The surface this binder covers on bacterial 7,8-dihydroneopterin aldolase runs from a short helix bearing a tryptophan, across neighbouring strands, to a loop rich in proline and alanine. The binder is a helical miniprotein of 69 residues.

Target sequence: MGVVFIRSFDKHRGNAVDRVLIEALAVETVIGVYDWERTIRQRLVMDLEMATDIRAAAADDDLTHTLDYAAISARIQTFAEESQFELVETFAERLAALLREEFSIPWLTMTVRKPGAVPEAAAVGVRIVRGSLETVSDAPA

Starting binder: MTALERRQAFAREIGSGNTSERVEIVKARLAAYYAAGSDDYEMMRSMENYLQLYMETEDYEAFLRRVRQ

Predicted structure:
Amino acid sequence: MGVVFIRSFDKHRGNAVDRVLIEALAVETVIGVYDWERTIRQRLVMDLEMATDIRAAAADDDLTHTLDYAAISARIQTFAEESQFELVETFAERLAALLREEFSIPWLTMTVRKPGAVPEAAAVGVRIVRGSLETVSDAPA
Amino acid sequence: MTALERRQAFAREIGSGNTSERVEIVKARLAAYYAAGSDDYEMMRSMENYLQLYMETEDYEAFLRRVRQ
Repeated sequence: MGVVFIRSFDKHRGNAVDRVLIEALAVETVIGVYDWERTIRQRLVMDLEMATDIRAAAADDDLTHTLDYAAISARIQTFAEESQFELVETFAERLAALLREEFSIPWLTMTVRKPGAVPEAAAVGVRIVRGSLETVSDAPA
Repeated sequence: MTALERRQAFAREIGSGNTSERVEIVKARLAAYYAAGSDDYEMMRSMENYLQLYMETEDYEAFLRRVRQ
């Protein structure tokens, strides 16, 4: 039963960490570089995956032991309402940093999509990854 | 399904909110650019792409015919 076996047992925990999801969250924000865009809110659609260990919350059915996706969603809406960025990249970068700090999220991936920017595509946008799964992987299983 | 149809389906799927008001604002702005004889074709095309996403095709085409003379 040595330490080596414990390391082998942890192998399945590479990038396969529990995630809380928010999918297809629509927000309204001022976004874009053209003059017509600077005074009109446009819809962006977002997907988030946030690393966490859901077992503690599931054991006691306790919201305080997991990420509060309702509170996170509400914070995203407020951020969008207050934002006037030109680039979707900036929107995503600033929001990711804010969420990681305010909700103590060790790792997340975020996709932000803007429909209608390219005629041949359903949407265009960015997908970013921020934080470290190493911190989550070091947490007690 | 065409590219336009895919964009329109995606827009419907994510909801519309106060889209009617925004469409009217963009229509008015685009019409003003056409009336002024603007040559900023990239910006005008971006407004056309927005309108095409949210307007019914027949209404969009009729609007463009009107503003282009």

All structures and effects here come from computational prediction of the interface, not from measurement. Each mutant changes the binder and is compared with the parent sequence, the best design so far.

## Mutant 1

Is A3R+L4A+Y50F worth synthesizing for tighter binding?

Probably not; predicted binding looks unchanged. Binder F50 keeps the tyrosine's contact with target W36 and adds target Q42, while position 3 lets go of target E120. Position 4 makes no lasting contact either way.

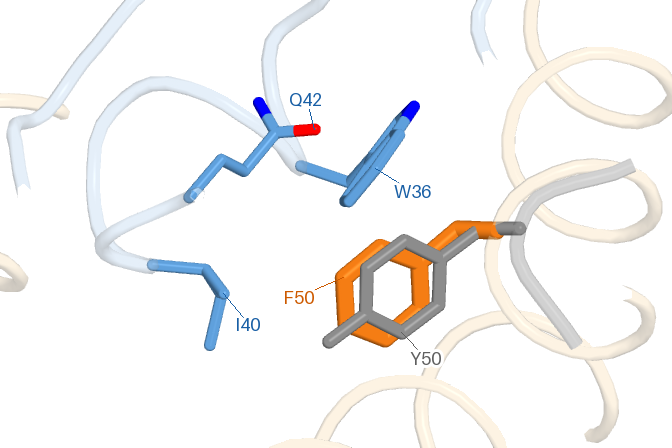
Y50F beside target W36, I40 and Q42, with the old side chain gray, the new orange and target residues blue. Each close-up shows one of several predicted models, with close polar atoms joined by dashes; the discussion ignores those that don't recur across predictions.

## Mutant 2

Does A3M+R29H+M47Y hurt binding?

Yes, it is predicted to. In the parent sequence, R29 hydrogen-bonds to target T39 and the W36 backbone, and M47 lies against target W36. A shorter histidine or bulkier tyrosine may fit poorly, but the mutant cannot be placed reliably.

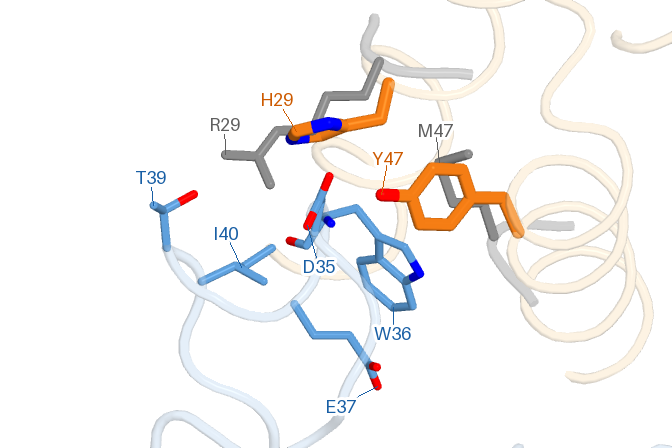
R29H+M47Y overlaid on the parent pose, near target W36 and T39.

## Mutant 3

Should L4F+I14F+Y54I be considered a gain-of-binding mutant?

No, it loses predicted binding. Of the replaced residues, only I14 makes firm contacts, with target R43 and V45. No dependable complex emerges, so the cause stays open.

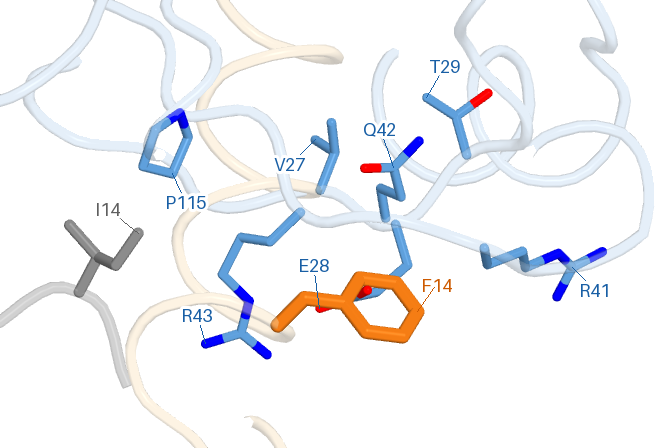
I14F overlaid on the parent pose, near target E28, R43 and P115.

## Mutant 4

Does G17A+R22K+S46R improve binding?

No, it is a predicted regression. The parent's R22 forms a salt bridge with target E28, and its small S46 hydrogen-bonds to target W36. Arginine may crowd the latter site, though the mutant's placement is uncertain.

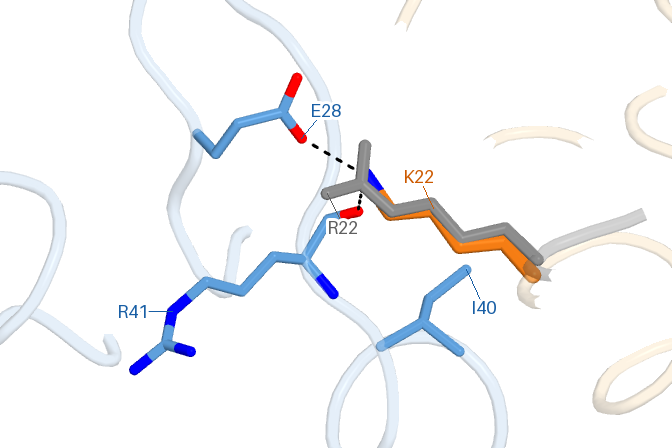
R22K with target E28, I40 and R41.

## Mutant 5

What is the expected effect of R22W+M43E?

It is expected to enhance binding greatly, and this becomes the parent sequence. Binder W22 gives up the salt bridge but lays its broad ring against target I40 and R41. Binder E43 hydrogen-bonds to the backbone of target D35 and W36, which methionine did not, plausibly outweighing repulsion from D35.

Binder I25, V26 and Y50 also close around target I40, while binder R29 loses its hydrogen bonds. Neither change can be credited alone.

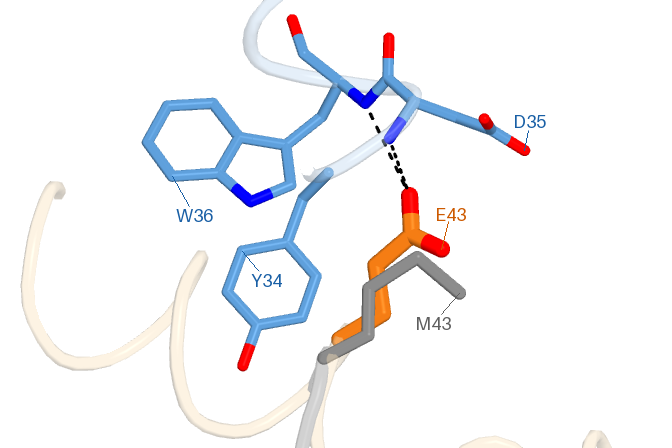
M43E with target Y34, D35 and W36.

## Mutant 6

If F10Y+I14Y+S20E were the only difference from the parent sequence, would binding remain the same?

Yes, roughly, in the prediction, so it is not kept. Binder Y10 loses target R113 and A122, Y14 trades target R43 and V45 for A24, and binder E20 stays unengaged. New hydrogen bonds elsewhere may offset the lost packing.

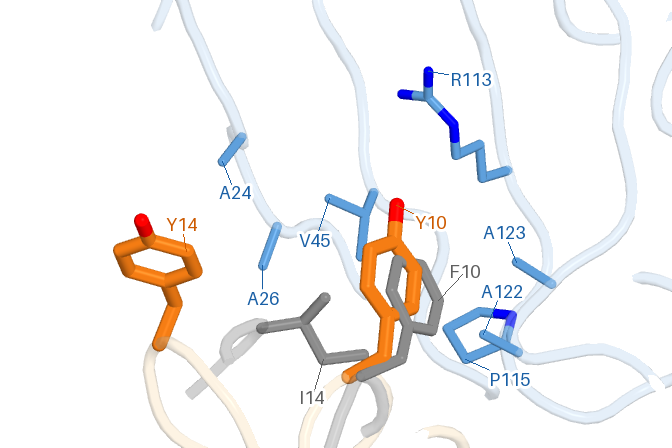
F10Y+I14Y with target A24, V45, P115 and A123.

## Mutant 7

Is G15R+S16G+Q52E worth making for tighter binding?

Likely so: predicted binding improves, and all three changes carry forward. The contacts do not explain why. Binder loop position 15 loses its backbone hydrogen bond to target R43, position 16 still only grazes that residue, and position 52 has no steady partner.

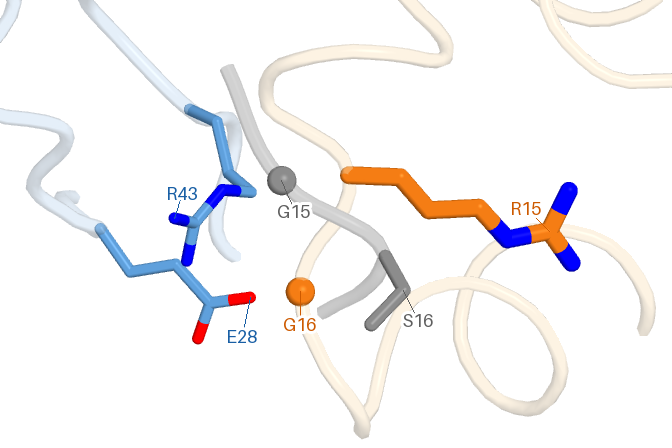
G15R+S16G with target E28 and R43.

## Mutant 8

Does F10Y+I14Y+R29T hurt binding?

No, it is predicted to help, and becomes the parent sequence. Binder Y14 spreads over target A24, A26 and V45, keeping the backbone hydrogen bond to target R43. Binder Y10 covers target P115, A122 and A123, small nonpolar residues that suit a flat ring. Binder T29 merely brushes target W36, while binder R7 and N49 gain hydrogen bonds to the target's G116 backbone.

The same tyrosines bring no gain in mutant 6, so the accompanying sequence seems to matter.

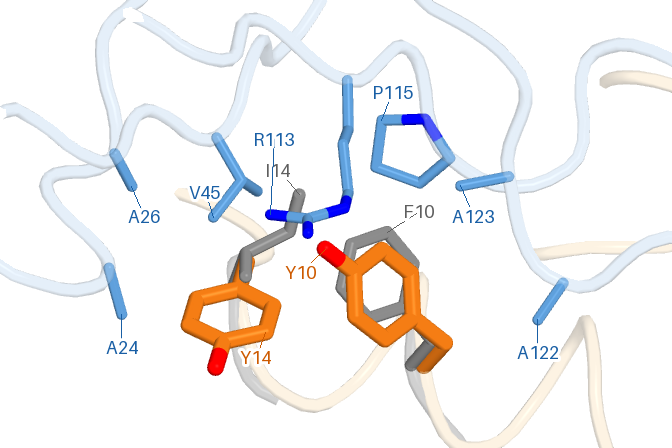
F10Y+I14Y with target A24, A26, V45 and P115.

## Mutant 9

Does V26N+E42D+E43H count as a gain of binding?

No, predicted binding falls sharply, leaving no trustworthy arrangement. Histidine probably cannot reproduce binder E43's bonds to the target backbone, and asparagine puts a polar group where binder V26 meets nonpolar target W36 and I40.

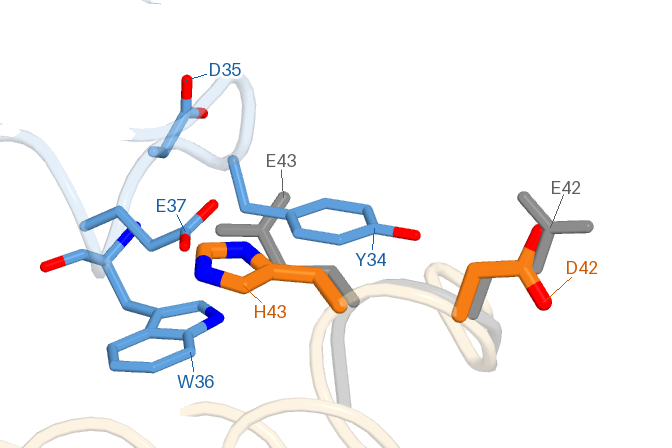
E42D+E43H overlaid on the parent pose, near target Y34, D35 and W36.

## Mutant 10

Does N18S+E43W+M47F represent an improvement?

No, it is a large predicted regression. Binder E43 and M47 both touch target W36, and two aromatic replacements may overcrowd it while removing the glutamate's hydrogen bonds. The modelled complex is too uncertain to confirm this.

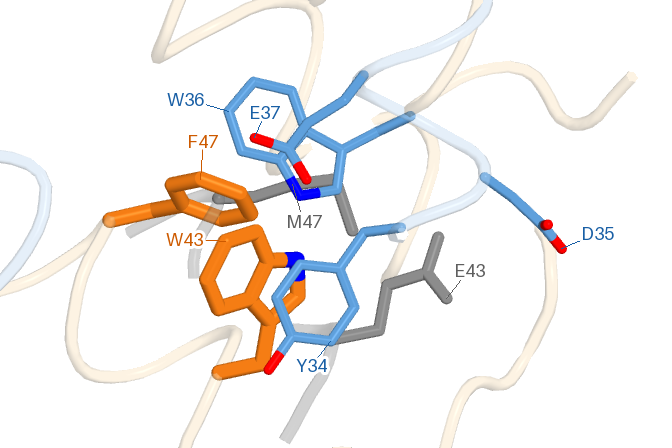
E43W+M47F overlaid on the parent pose, near target Y34, D35 and W36.

## Mutant 11

In short, what should Y10L+W22D+N49D do to binding?

It is expected to diminish it greatly. Binder L10 loses the tyrosine's packing. Binder D22 keeps only target I40, losing hydrogen bonds to target E28 and R41. Binder D49 still touches target P119, but neither it nor binder R7 bonds to target G116.

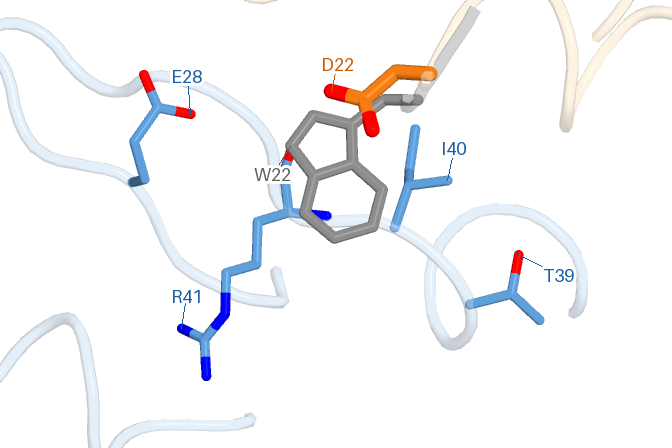
W22D with target E28, I40 and R41.

## Mutant 12

With Y50F+D59E as the only difference, would binding stay the same?

No, it is predicted to drop steeply. Binder F50 still touches target W36 and I40, and position 59 has no stable contact. Yet binder R7, W22 and N49 lose hydrogen bonds to the target backbone, suggesting that the tyrosine hydroxyl helps position this parent, though it appears dispensable in mutant 1.

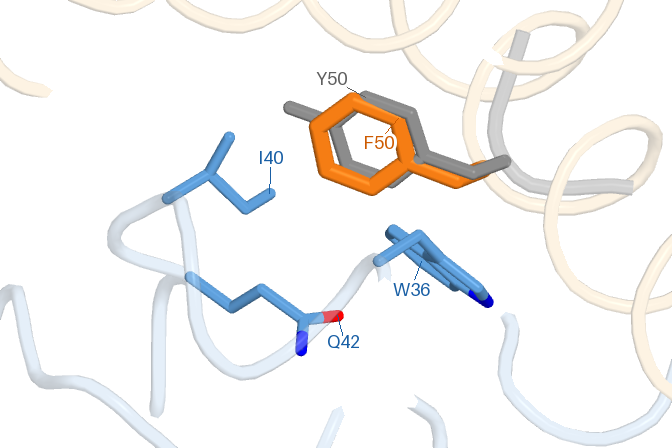
Y50F with target W36, I40 and Q42.

## Mutant 13

Is R7Y+G16S+M47N worth synthesizing?

No, it is predicted to bind far worse. Binder Y7 leaves target G116 and P119 for V45, R113, P115 and A123. The binder shifts and its Y10 loses its contacts, as though the rings compete for one patch. Binder N47 still meets target W36.

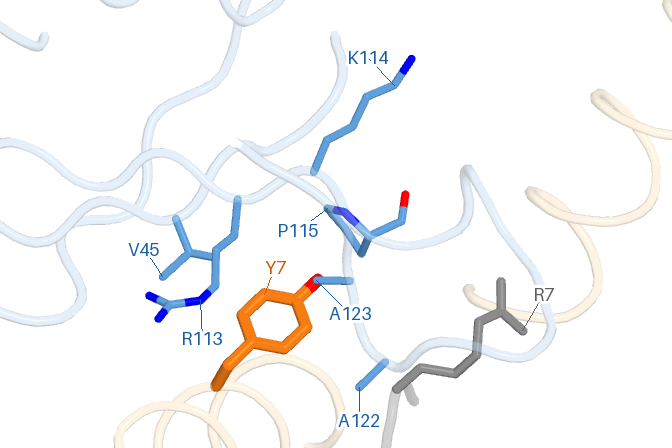
R7Y near target V45, R113, P115 and A123, with the old binder overlaid on the new pose.

## Mutant 14

Does N18S+Y50F hurt binding?

Yes, severely, according to the prediction. Binder S18 gains a hydrogen bond to target E28, but the same bonds to the target backbone disappear as in mutant 12. That repetition points toward the shared Y50F without isolating it.

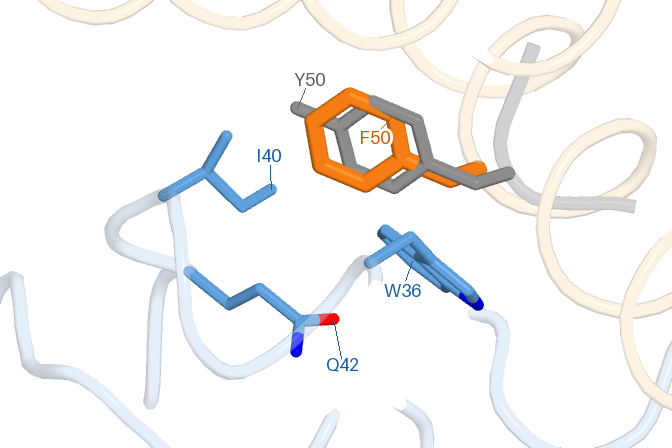
Y50F beside target W36, I40 and Q42.

## Mutant 15

Should R6K+Y10L+E43A be called a gain-of-binding mutant?

No, the predicted loss is large, and the binder has no reliable placement. Alanine lacks binder E43's hydrogen-bonding carboxylate, and leucine lacks the ring that covers target P115. Either could contribute.

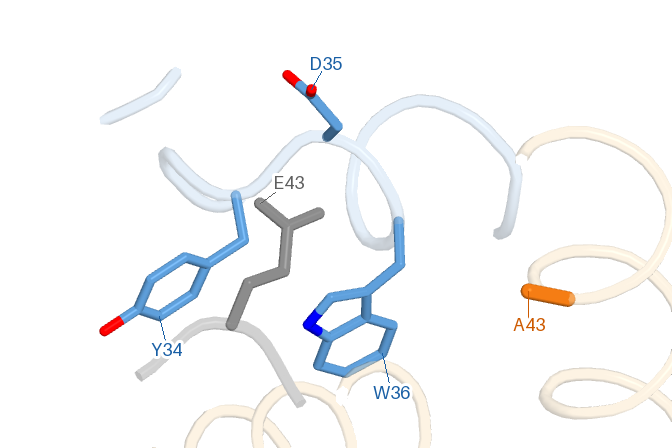
E43A overlaid on the parent pose, near target Y34, D35 and W36.

## Mutant 16

Is R6F+Y10M+E43N an improvement?

No, computed binding is much weaker. Binder F6 and M10 touch target A122, but position 10 gives up target P115 and A123. Binder N43 hydrogen-bonds to target W36 without the glutamate's hold on the backbone, and the bonds to target G116 vanish. Removing the charge beside target D35 apparently does not compensate.

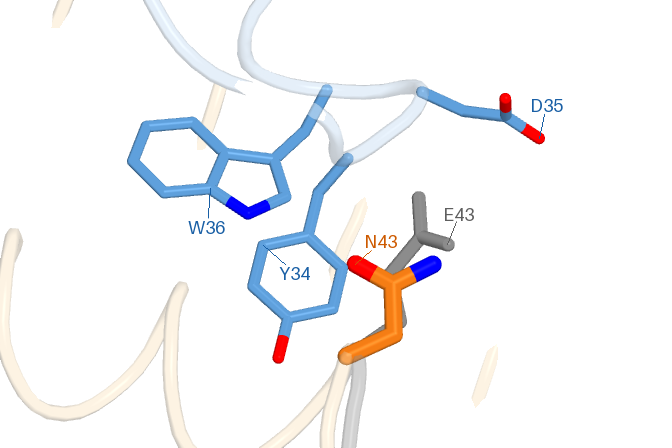
E43N with target Y34, D35 and W36.

## Mutant 17

What effect is expected from E13Q+Y50F?

It is expected to diminish binding. Binder position 13 has no steady contact before or after, and F50 retains the tyrosine's packing, but binder R7 loses its bond to target G116. An indirect role for the hydroxyl again seems plausible.

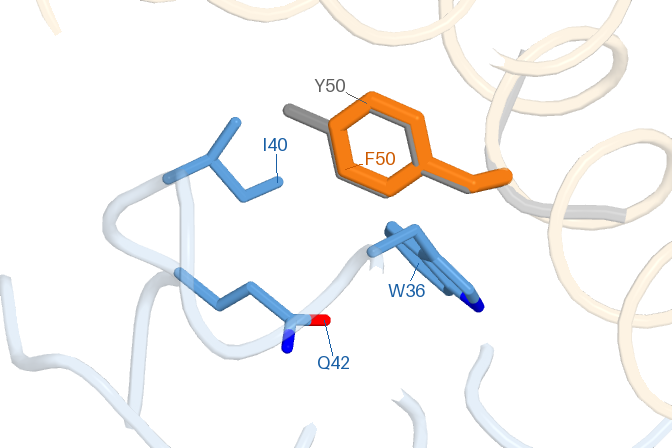
Y50F near target W36, I40 and Q42.

## Mutant 18

Would binding remain the same with R7Y+N18E+L53K?

No, it is predicted to decrease greatly. Binder K53 adds contact with target P115, but binder Y7 and E18 find no lasting partner. As in mutant 13, the binder moves and its Y10 disengages, casting suspicion on R7Y.

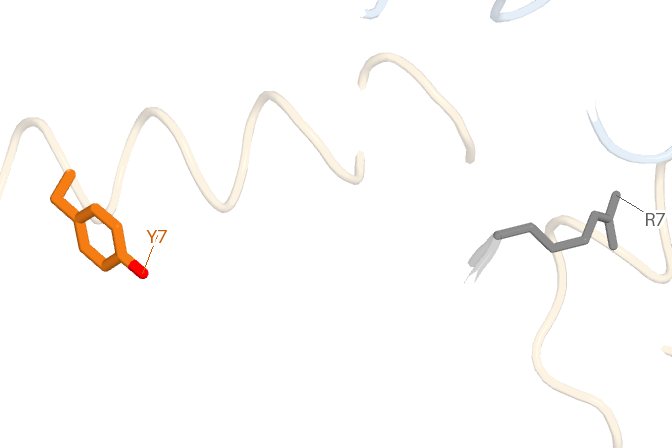
R7Y, with the old binder overlaid on the new pose.

## Mutant 19

Is Y14L+W22E+N49E worth making for a tighter binder?

No, predicted binding is far worse. Binder L14 retains only target V45, binder E22 retains only target I40, and binder E49 loses the bond to target G116. Smaller nonpolar surfaces and missing hydrogen bonds probably both count.

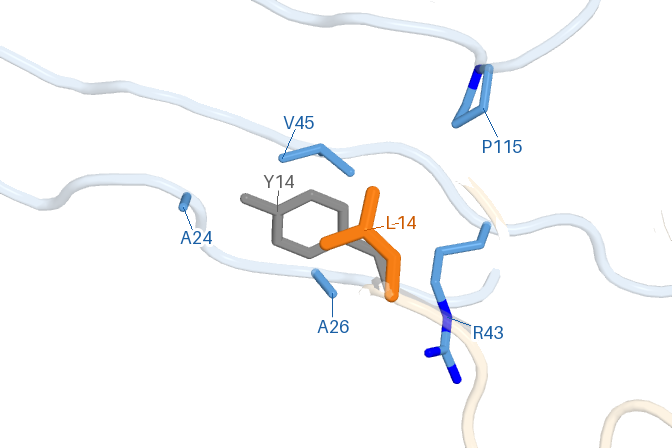
Y14L with target A24, A26, R43 and V45.

## The resulting design

The best design is mutant 8, predicted to bind far better than the start, with a confidently modelled interface. It combines R22W+M43E, G15R+S16G+Q52E and F10Y+I14Y+R29T.

Final sequence: MTALERRQAYAREYRGGNTSEWVEIVKATLAAYYAAGSDDYEEMRSMENYLELYMETEDYEAFLRRVRQ

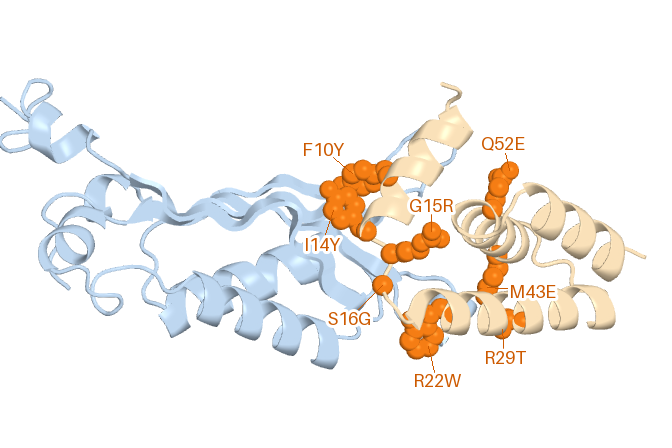
The final complex, with the target pale blue, the binder pale orange and side chains that differ from the start as orange spheres.

## What does this target want from a binder?

Around target W36 and I40, the predictions favor glutamate at binder position 43 to bond with the backbone, and tryptophan at 22 for packing and hydrogen bonds. Binder I25, V26, M47 and Y50 supply nonpolar surface, beside a small, polar S46. Across the strands and loop, they favor aromatic rings at binder positions 10 and 14, with binder R7 and N49 bonding to the backbone of target G116.

They disfavor replacing binder E43, acids at 22 or 49, nonaromatic residues at 10 or 14, tyrosine at 7 and, in the improved interface, phenylalanine at 50. Because every mutant combines changes, each single-position preference remains an inference.